# Substitutions in a minibinder against a phage tail protein

The target is a phage tail protein from Enterobacterales, possibly a single domain of it, and the binder is a 71-residue minibinder.

Target sequence: MSTMVIIDGDPLQFSAQFGDSTVTPTGSLRISGSGEATIAEKKICIVGDEKKVSVAATYIKGAFTTPGKGTLTIVSLAADQQAAFATAQTPIIVRGSQFSAQFTPETPAQNPGGQPAPMTPAAGTGTFTNMQSFVTAG

Starting binder: DDRRAELRRAVDPNGNIKFARDGRHILTLPPGVVVESIERNGDRATIKVRAADSDTPATITFPFRDGFLRQ

Co-folded model of the target and the binder:
Amino acid sequence: MSTMVIIDGDPLQFSAQFGDSTVTPTGSLRISGSGEATIAEKKICIVGDEKKVSVAATYIKGAFTTPGKGTLTIVSLAADQQAAFATAQTPIIVRGSQFSAQFTPETPAQNPGGQPAPMTPAAGTGTFTNMQSFVTAG
Amino acid sequence: DDRRAELRRAVDPNGNIKFARDGRHILTLPPGVVVESIERNGDRATIKVRAADSDTPATITFPFRDGFLRQ
């Protein structure tokens, strides 16, 4: 199934829930593309570009309702988010369904008594949004 | 030579425009995308497109090194 090619500057979204944590992004929610091909003067995203996504966020976790901070990252793209493209040296990123994501706490959330939450990384998901509607692949 | 650089294109039953090089897929344009021009400049090709219901153009550029394109 073919979906739109993801390009430099395309928006992305993460799930609100990462394990028991409710995570709110505070940083920029965009992917940067490094491909040699361009669409509407933006470089396409190639597989590997998702590893550069690093988004600051706040979180709470159950009874730990004083917000902490951490970082949202992409762990892996789904198979339907990767496509061969004859003019690219690596597979490219297409919209597809959803990617696997991780939230990594860096400043713990706290309970009312000031005790810190455990800072175990937690899994979630995310999606891309395509700004361009001219090129599909997959 | 200039003839060696031609992109091959075909329209599938769903209206997608598929571009290929020696039977290898390069890119697909979904229904409602109109091709205005195809140019080659050195090691790159450029396809100018627009949406059928818009006069806003866009370009698609990609590396085009060595070999032939067929229609």

All structures and binding effects described here are model predictions, not experimental findings.

The binder lays its strands against target loops. On binder strand 6, Thr59 and Thr61 form backbone hydrogen bonds with target Ala40 and Thr38, while Ile60 packs against Ile39 and Val135. On strand 3, Thr28 pairs with the backbone of target Thr136, and Leu27 rests on Phe85. Binder Pro30, Val33, Val49 and Ala58 gather around target Phe134.

Each variant is built on and compared with the template, the best design so far. Substitutions always refer to the binder.

## p.Ile26Val

The prediction for p.Ile26Val is unchanged binding. On strand 3, isoleucine only grazes target Phe85, Ala86 and Thr87, and valine does likewise. It is a carbon shorter but still branched and nonpolar, which may be enough here. The template stays.

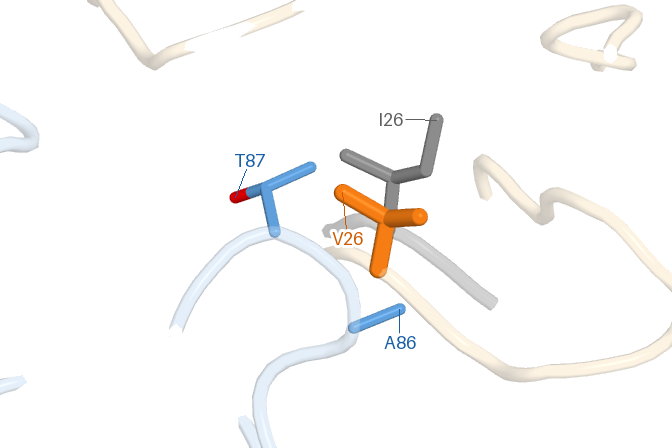
The p.Ile26Val site with target Ala86 and Thr87, showing the old side chain in gray, the new in orange and target residues in blue. Throughout, dashed lines are the polar contacts of just the one model drawn; only those that persist from model to model count as bonds in the text.

## p.His25Thr and p.Leu27Arg

In this variant, modelled binding is far weaker than in the template. On strand 3, His25 brushes target Ala86 and Leu27 packs against Phe85, but the variant cannot be placed on the target with confidence. Putting a charge at a hydrophobic contact is a plausible cause, although neither substitution is tested alone.

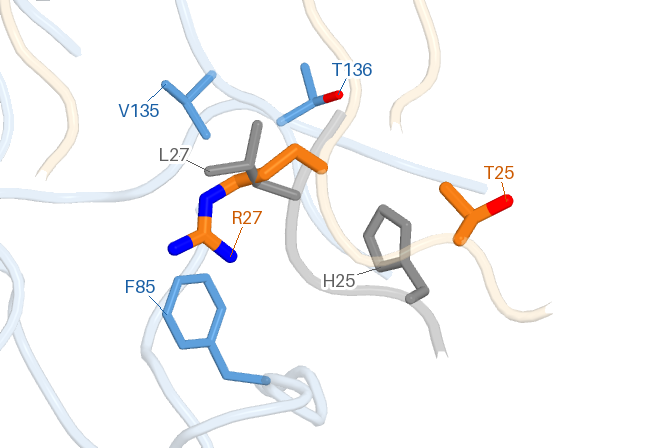
The p.Leu27Arg and p.His25Thr sites with target Phe85, Val135 and Thr136.

## p.Ile26Gln and p.Thr59Phe

This pair likely gives a looser binder, according to the model. Polar Gln26 leaves the target's Phe85 loop and just reaches Ala137, while binder Phe19 and His25 pick up packing on that loop. Phe59 keeps the backbone bond to target Ala40, but its ring adds no packing. Either substitution could be responsible, and both are dropped.

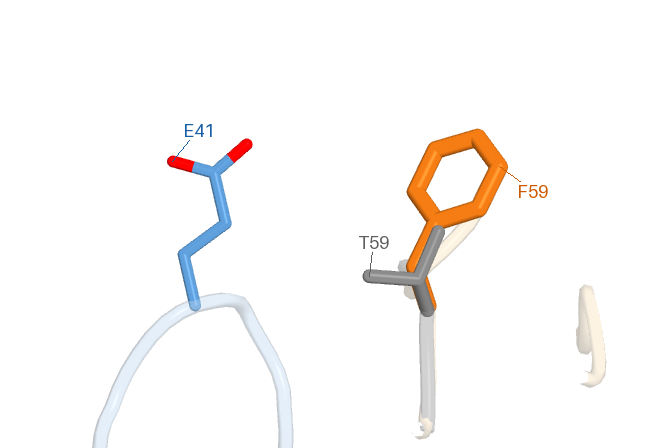
The p.Thr59Phe site with target Glu41.

## p.Ile26Ala

For p.Ile26Ala, predicted binding is down. Alanine loses the light contact with target Phe85, Ala86 and Thr87 and skims Thr136 and Ala137 instead. Binder His25 gains packing on Phe85 and Ala86, and Leu27 on Val135, without making up the loss. Since valine is tolerated, a larger, branched side chain may help seat strand 3.

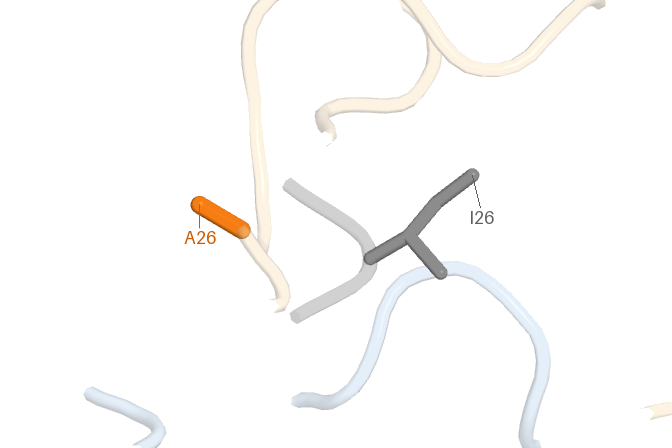
The p.Ile26Ala site, with the old binder laid onto the new pose and no target residue near enough to draw.

## p.Ile26Asn and p.Arg65Asn

Here the computed association is much weaker than the template's. Asn26 also leaves the Phe85 loop, grazing target Thr136, Ala137 and Gly138. Loop position 65 has no lasting target contact with either side chain. Despite gains elsewhere, binder Ile60 stops packing on target Ile39. This fits a preference for branched nonpolar residues at 26, though p.Arg65Asn may contribute.

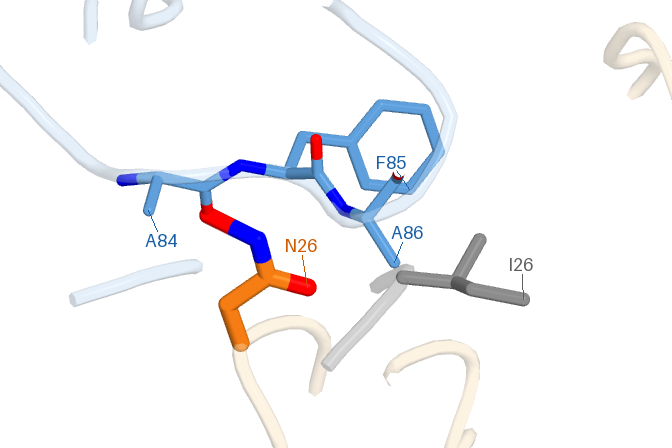
The p.Ile26Asn site with target Ala84, Phe85 and Ala86, the old binder laid onto the new pose.

## p.Pro57Thr

The model makes p.Pro57Thr a likely tighter binder. Pro57, on strand 6, has no persistent target contact, whereas threonine lightly touches Phe134, and binder Phe62 gains packing on target Ala37. Threonine suits strands and restores the backbone NH that proline lacks, so the benefit may come from a better-formed strand. This variant becomes the template.

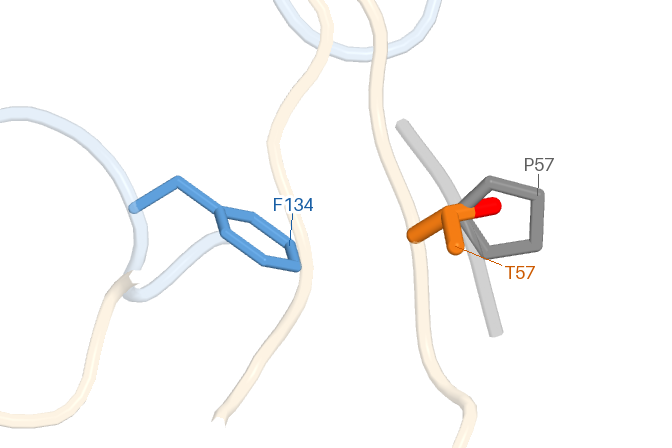
The p.Pro57Thr site with target Phe134.

## p.Gly15Arg

The call for p.Gly15Arg is a steep fall in predicted binding. Neither residue at this strand 2 position steadily touches the target. Binder Phe62 loses target Ala37, while Phe19 gains Phe85 and Arg65 forms a salt bridge with Glu36. These contacts do not explain so large a fall. Perhaps the fold needs a backbone shape that glycine adopts more easily.

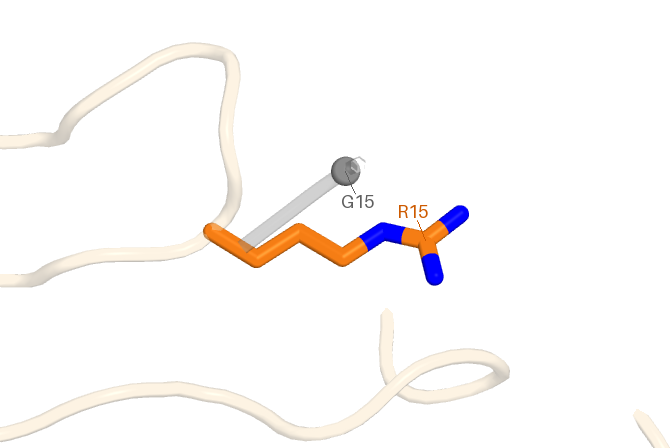
The p.Gly15Arg site, with the old binder laid onto the new pose and no target residue within drawing range.

## p.Pro30Val

With p.Pro30Val, binding is predicted to be about as strong as in the template. Valine keeps this loop position's packing on target Phe134, adds Met4 and forms a backbone hydrogen bond with Phe134. Binder Ala51 also packs on Phe134, and Arg65 pairs with Glu36. Losing proline's rigidity may offset these additions, and the template keeps Pro30.

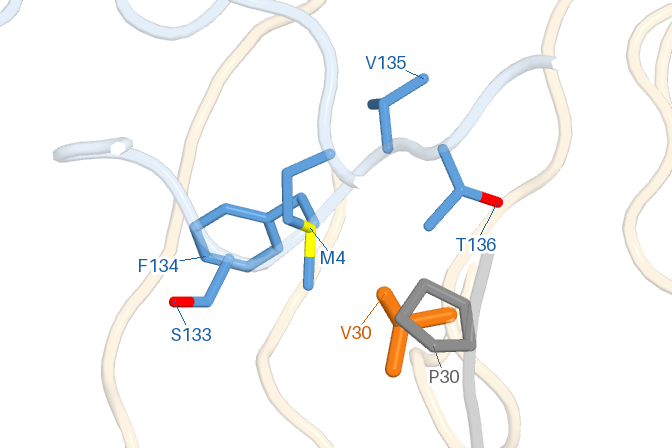
The p.Pro30Val site with target Met4 and Ser133 through Thr136.

## p.Pro30Val and p.Thr56Asp

This combination is computed to be roughly on par with the template. Val30 repeats its contacts with target Met4 and Phe134. On strand 6, Thr56 packs against Phe134, but charged aspartate only brushes it. New packing includes binder Ile26 on target Ala84 and Gln71 on Phe85. Neither substitution is retained.

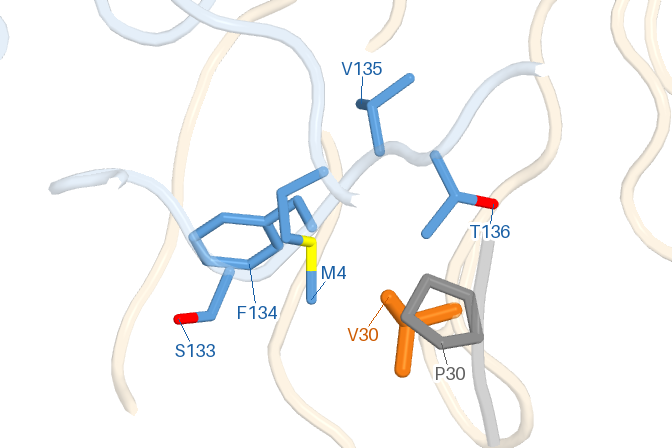
The p.Pro30Val site in the double variant, with target Met4 and Ser133 through Thr136.

## p.Arg24Tyr

For p.Arg24Tyr, expected binding is flat. Arginine and tyrosine both make only glancing contact with target Ala86. Exchanging a charge for an aromatic ring has little effect, suggesting that this strand 3 position is peripheral.

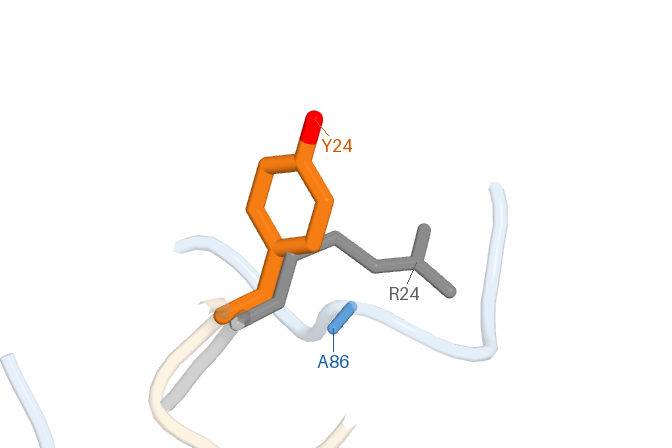
The p.Arg24Tyr site with target Ala86.

## p.Val49Met and p.Pro63Leu

In this variant, the predicted hold on the target is far weaker. The pose shifts: Met49 on strand 5 scarcely reaches target Phe134, where valine packs, and Leu63 on strand 6 trades proline's packing on Glu36 for a slight touch of Thr87. Binder Ala58 and Thr59 lose their contacts with target Ala40, including the backbone bond. Binder Arg44 swaps its hydrogen bond to the Glu36 backbone for a salt bridge, and Leu29 gains packing. The larger side chains may disrupt strand pairing, but their effects cannot be separated.

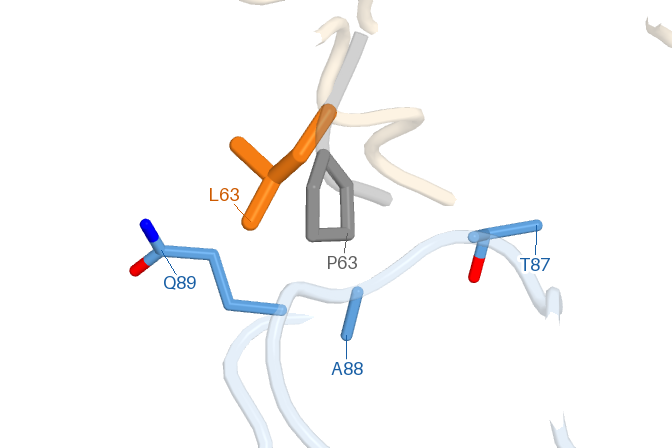
The p.Pro63Leu site with target Thr87, Ala88 and Gln89, the old binder laid onto the new pose.

## p.Thr28Tyr and p.Thr56Trp

The model expects a much looser binder from this pair. Tyr28 keeps the backbone pairing with target Thr136 and adds hydrogen bonding there, along with packing on Ser2 and Thr136. Trp56 packs on Phe134, as threonine does. The contacts leave the loss unexplained, though replacing small, strand-favoring threonines with bulky rings could strain the binder.

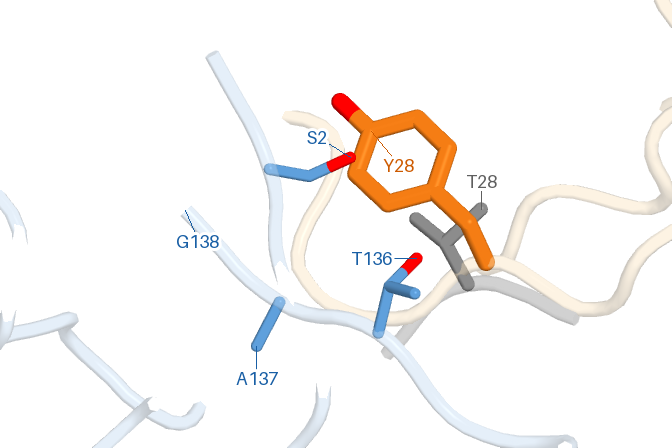
The p.Thr28Tyr site with target Ser2, Thr136, Ala137 and Gly138.

## p.Arg24Lys

The prediction for p.Arg24Lys is little change in binding. Lysine preserves both the positive charge and the faint contact with target Ala86. Together with the tyrosine variant, this suggests a tolerant position. Arg24 stays.

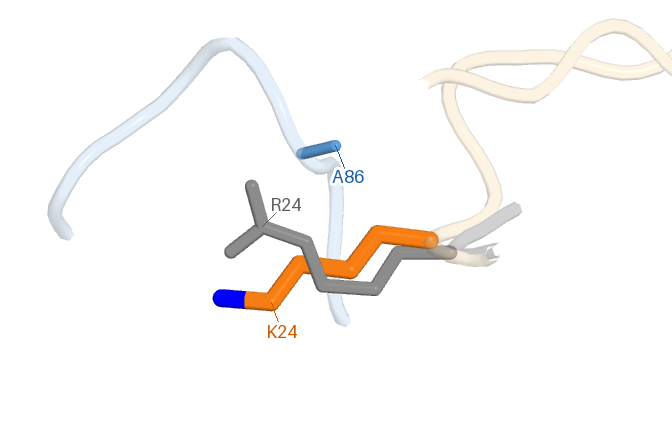
The p.Arg24Lys site with target Ala86.

## p.Ala51Arg and p.Thr61Val

Here modelled binding is stronger than in the template. On strand 5, Ala51 hardly reaches target Phe134, while arginine packs against it and hydrogen bonds to the Ser133 backbone. Its long aliphatic stem and polar tip suit an aromatic ring beside an available carbonyl. Val61 gives up threonine's side-chain hydrogen bond to target Thr38 but keeps the backbone pairing, and binder Phe62 loses Ala37. Neither substitution is isolated, so credit goes to the pair, which joins p.Pro57Thr in the template.

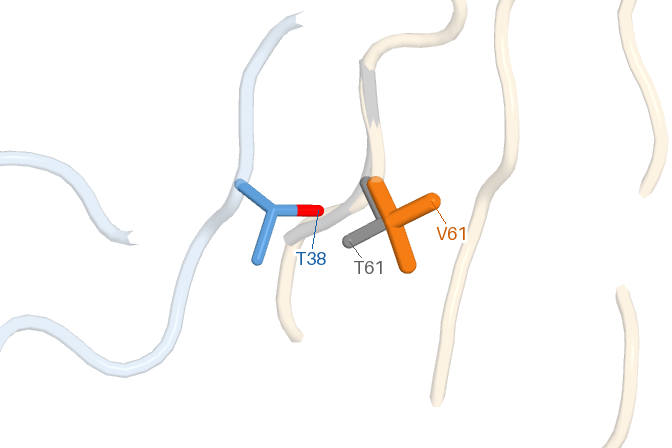
The p.Thr61Val site with target Thr38.

## p.Arg21Leu and p.Val33Ile

This variant is predicted to bind about as well as the new template. On strand 2, Leu21 just reaches target Thr87, where arginine has no stable contact. On strand 4, Ile33 packs on Phe134 as valine does. Binder Leu27 gains target Val135 and Arg51 engages Ser133 further, but Pro30 loses Thr136 and Ala58 loses Ala40. The changes may balance, and neither substitution is kept.

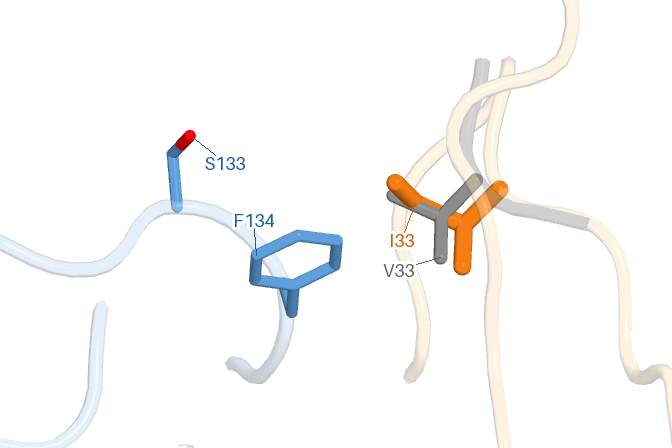
The p.Val33Ile site with target Ser133 and Phe134.

## p.Thr56Asp

For p.Thr56Asp alone, computed binding holds level. In this template, Thr56 only skims target Phe134, as does aspartate, so there is probably little hydrophobic contact to lose. Binder Arg51 adds contact with target Ser133, while Ala58 releases Ala40. The template stands.

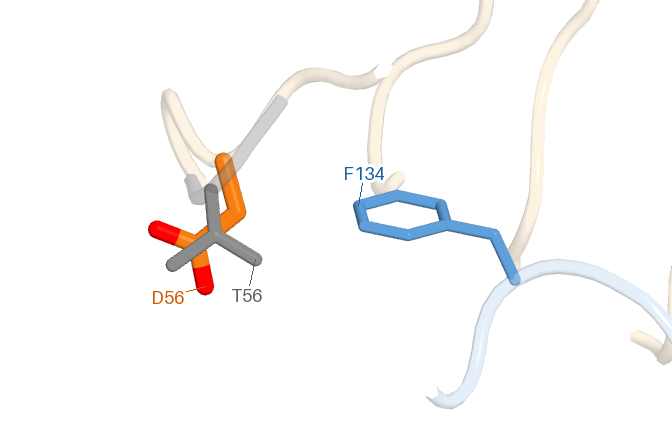
The p.Thr56Asp site with target Phe134.

## p.Asn41Arg and p.Thr56Asp

With this pair, predicted binding is about as strong as the template's. Binder position 41, on strand 4, makes no sustained target contact as asparagine or arginine. Asp56 still grazes target Phe134, with the same changes at binder Arg51 and Ala58. The added arginine appears neutral, and the pair is set aside.

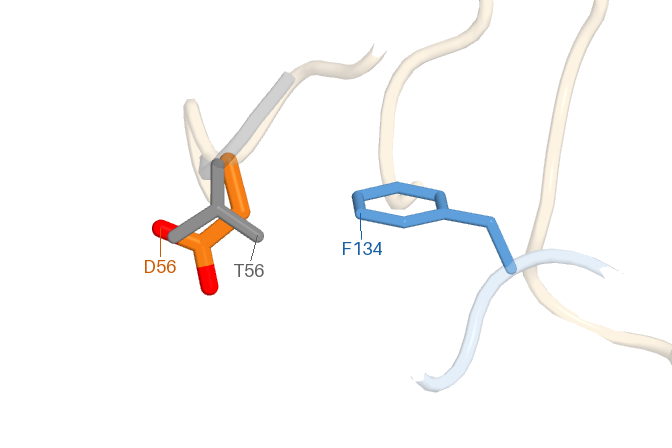
The p.Thr56Asp site in the double variant, with target Phe134.

## p.Leu29Tyr and p.Thr59Glu

These substitutions likely loosen binding, by the model's estimate. On strand 3, Tyr29 extends leucine's light contact with target Phe134 and Val135 to Thr136. Glu59 preserves the backbone bond to Ala40. Binder Leu27 moves from target Phe85 to Val135, while Phe19 gains Phe85. That rearrangement, or glutamate's charge near target Glu41, might explain the loss. Neither substitution is adopted.

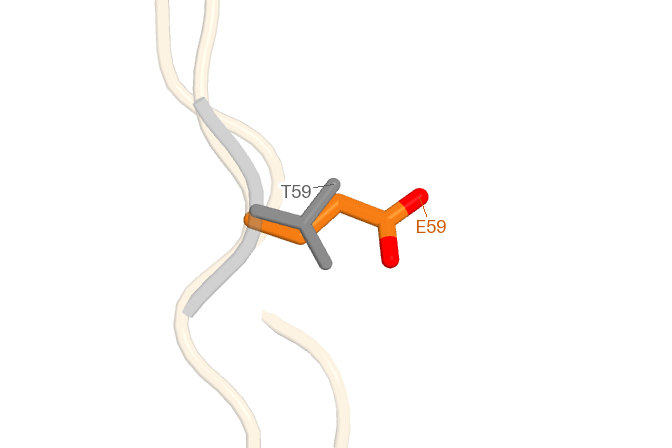
The p.Thr59Glu site, with no target residue close enough to draw.

## The resulting design

The best design carries p.Ala51Arg, p.Pro57Thr and p.Thr61Val. It is predicted to bind better than the starting design, with a confidently modelled interface that now includes a backbone bond from binder His25 to target Ala86 and packing of Ile26 on Phe85 and Ala86.

Final binder: DDRRAELRRAVDPNGNIKFARDGRHILTLPPGVVVESIERNGDRATIKVRRADSDTTATIVFPFRDGFLRQ

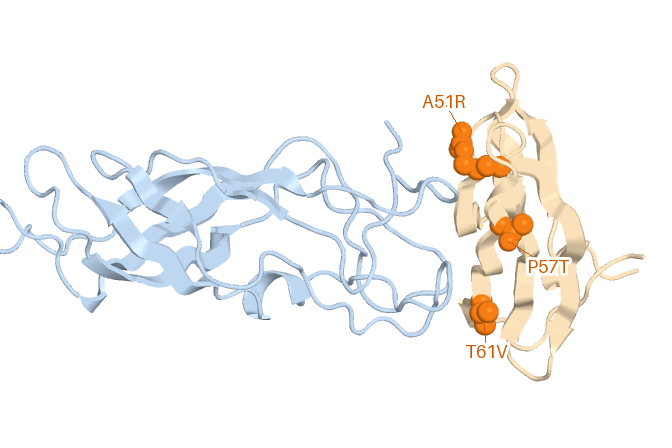
The final complex, with the target in pale blue, the binder in pale orange and the substituted side chains as orange spheres.

## What the target wants from a binder

The predictions favor backbone pairing from binder positions 25, 28, 59 and 61 to target Ala86, Thr136, Ala40 and Thr38. Threonine serves at 28 and 59, and is preferred over proline at 57.

Around target Phe134, they favor compact nonpolar residues: proline or valine at binder 30, valine or isoleucine at 33, Val49 and Ala58. Arg51 adds reach to target Ser133, though its support comes only in combination with Val61. The target's Phe85 loop suits binder Leu27, Phe62 and a branched nonpolar residue at 26, while Ile60 covers target Ile39 and Val135, and Pro63 meets Glu36 and Ala37.

Binder positions 24 and 41 look tolerant, and 56 accepts aspartate. The predictions argue against alanine at 26 and arginine in place of Gly15. With less certainty, because the evidence comes from pairs, they discourage polar residues at 26, charge at 27, and larger side chains at 28, 29, 49, 59 and 63 or tryptophan at 56. Extra contacts alone do not ensure better predicted binding.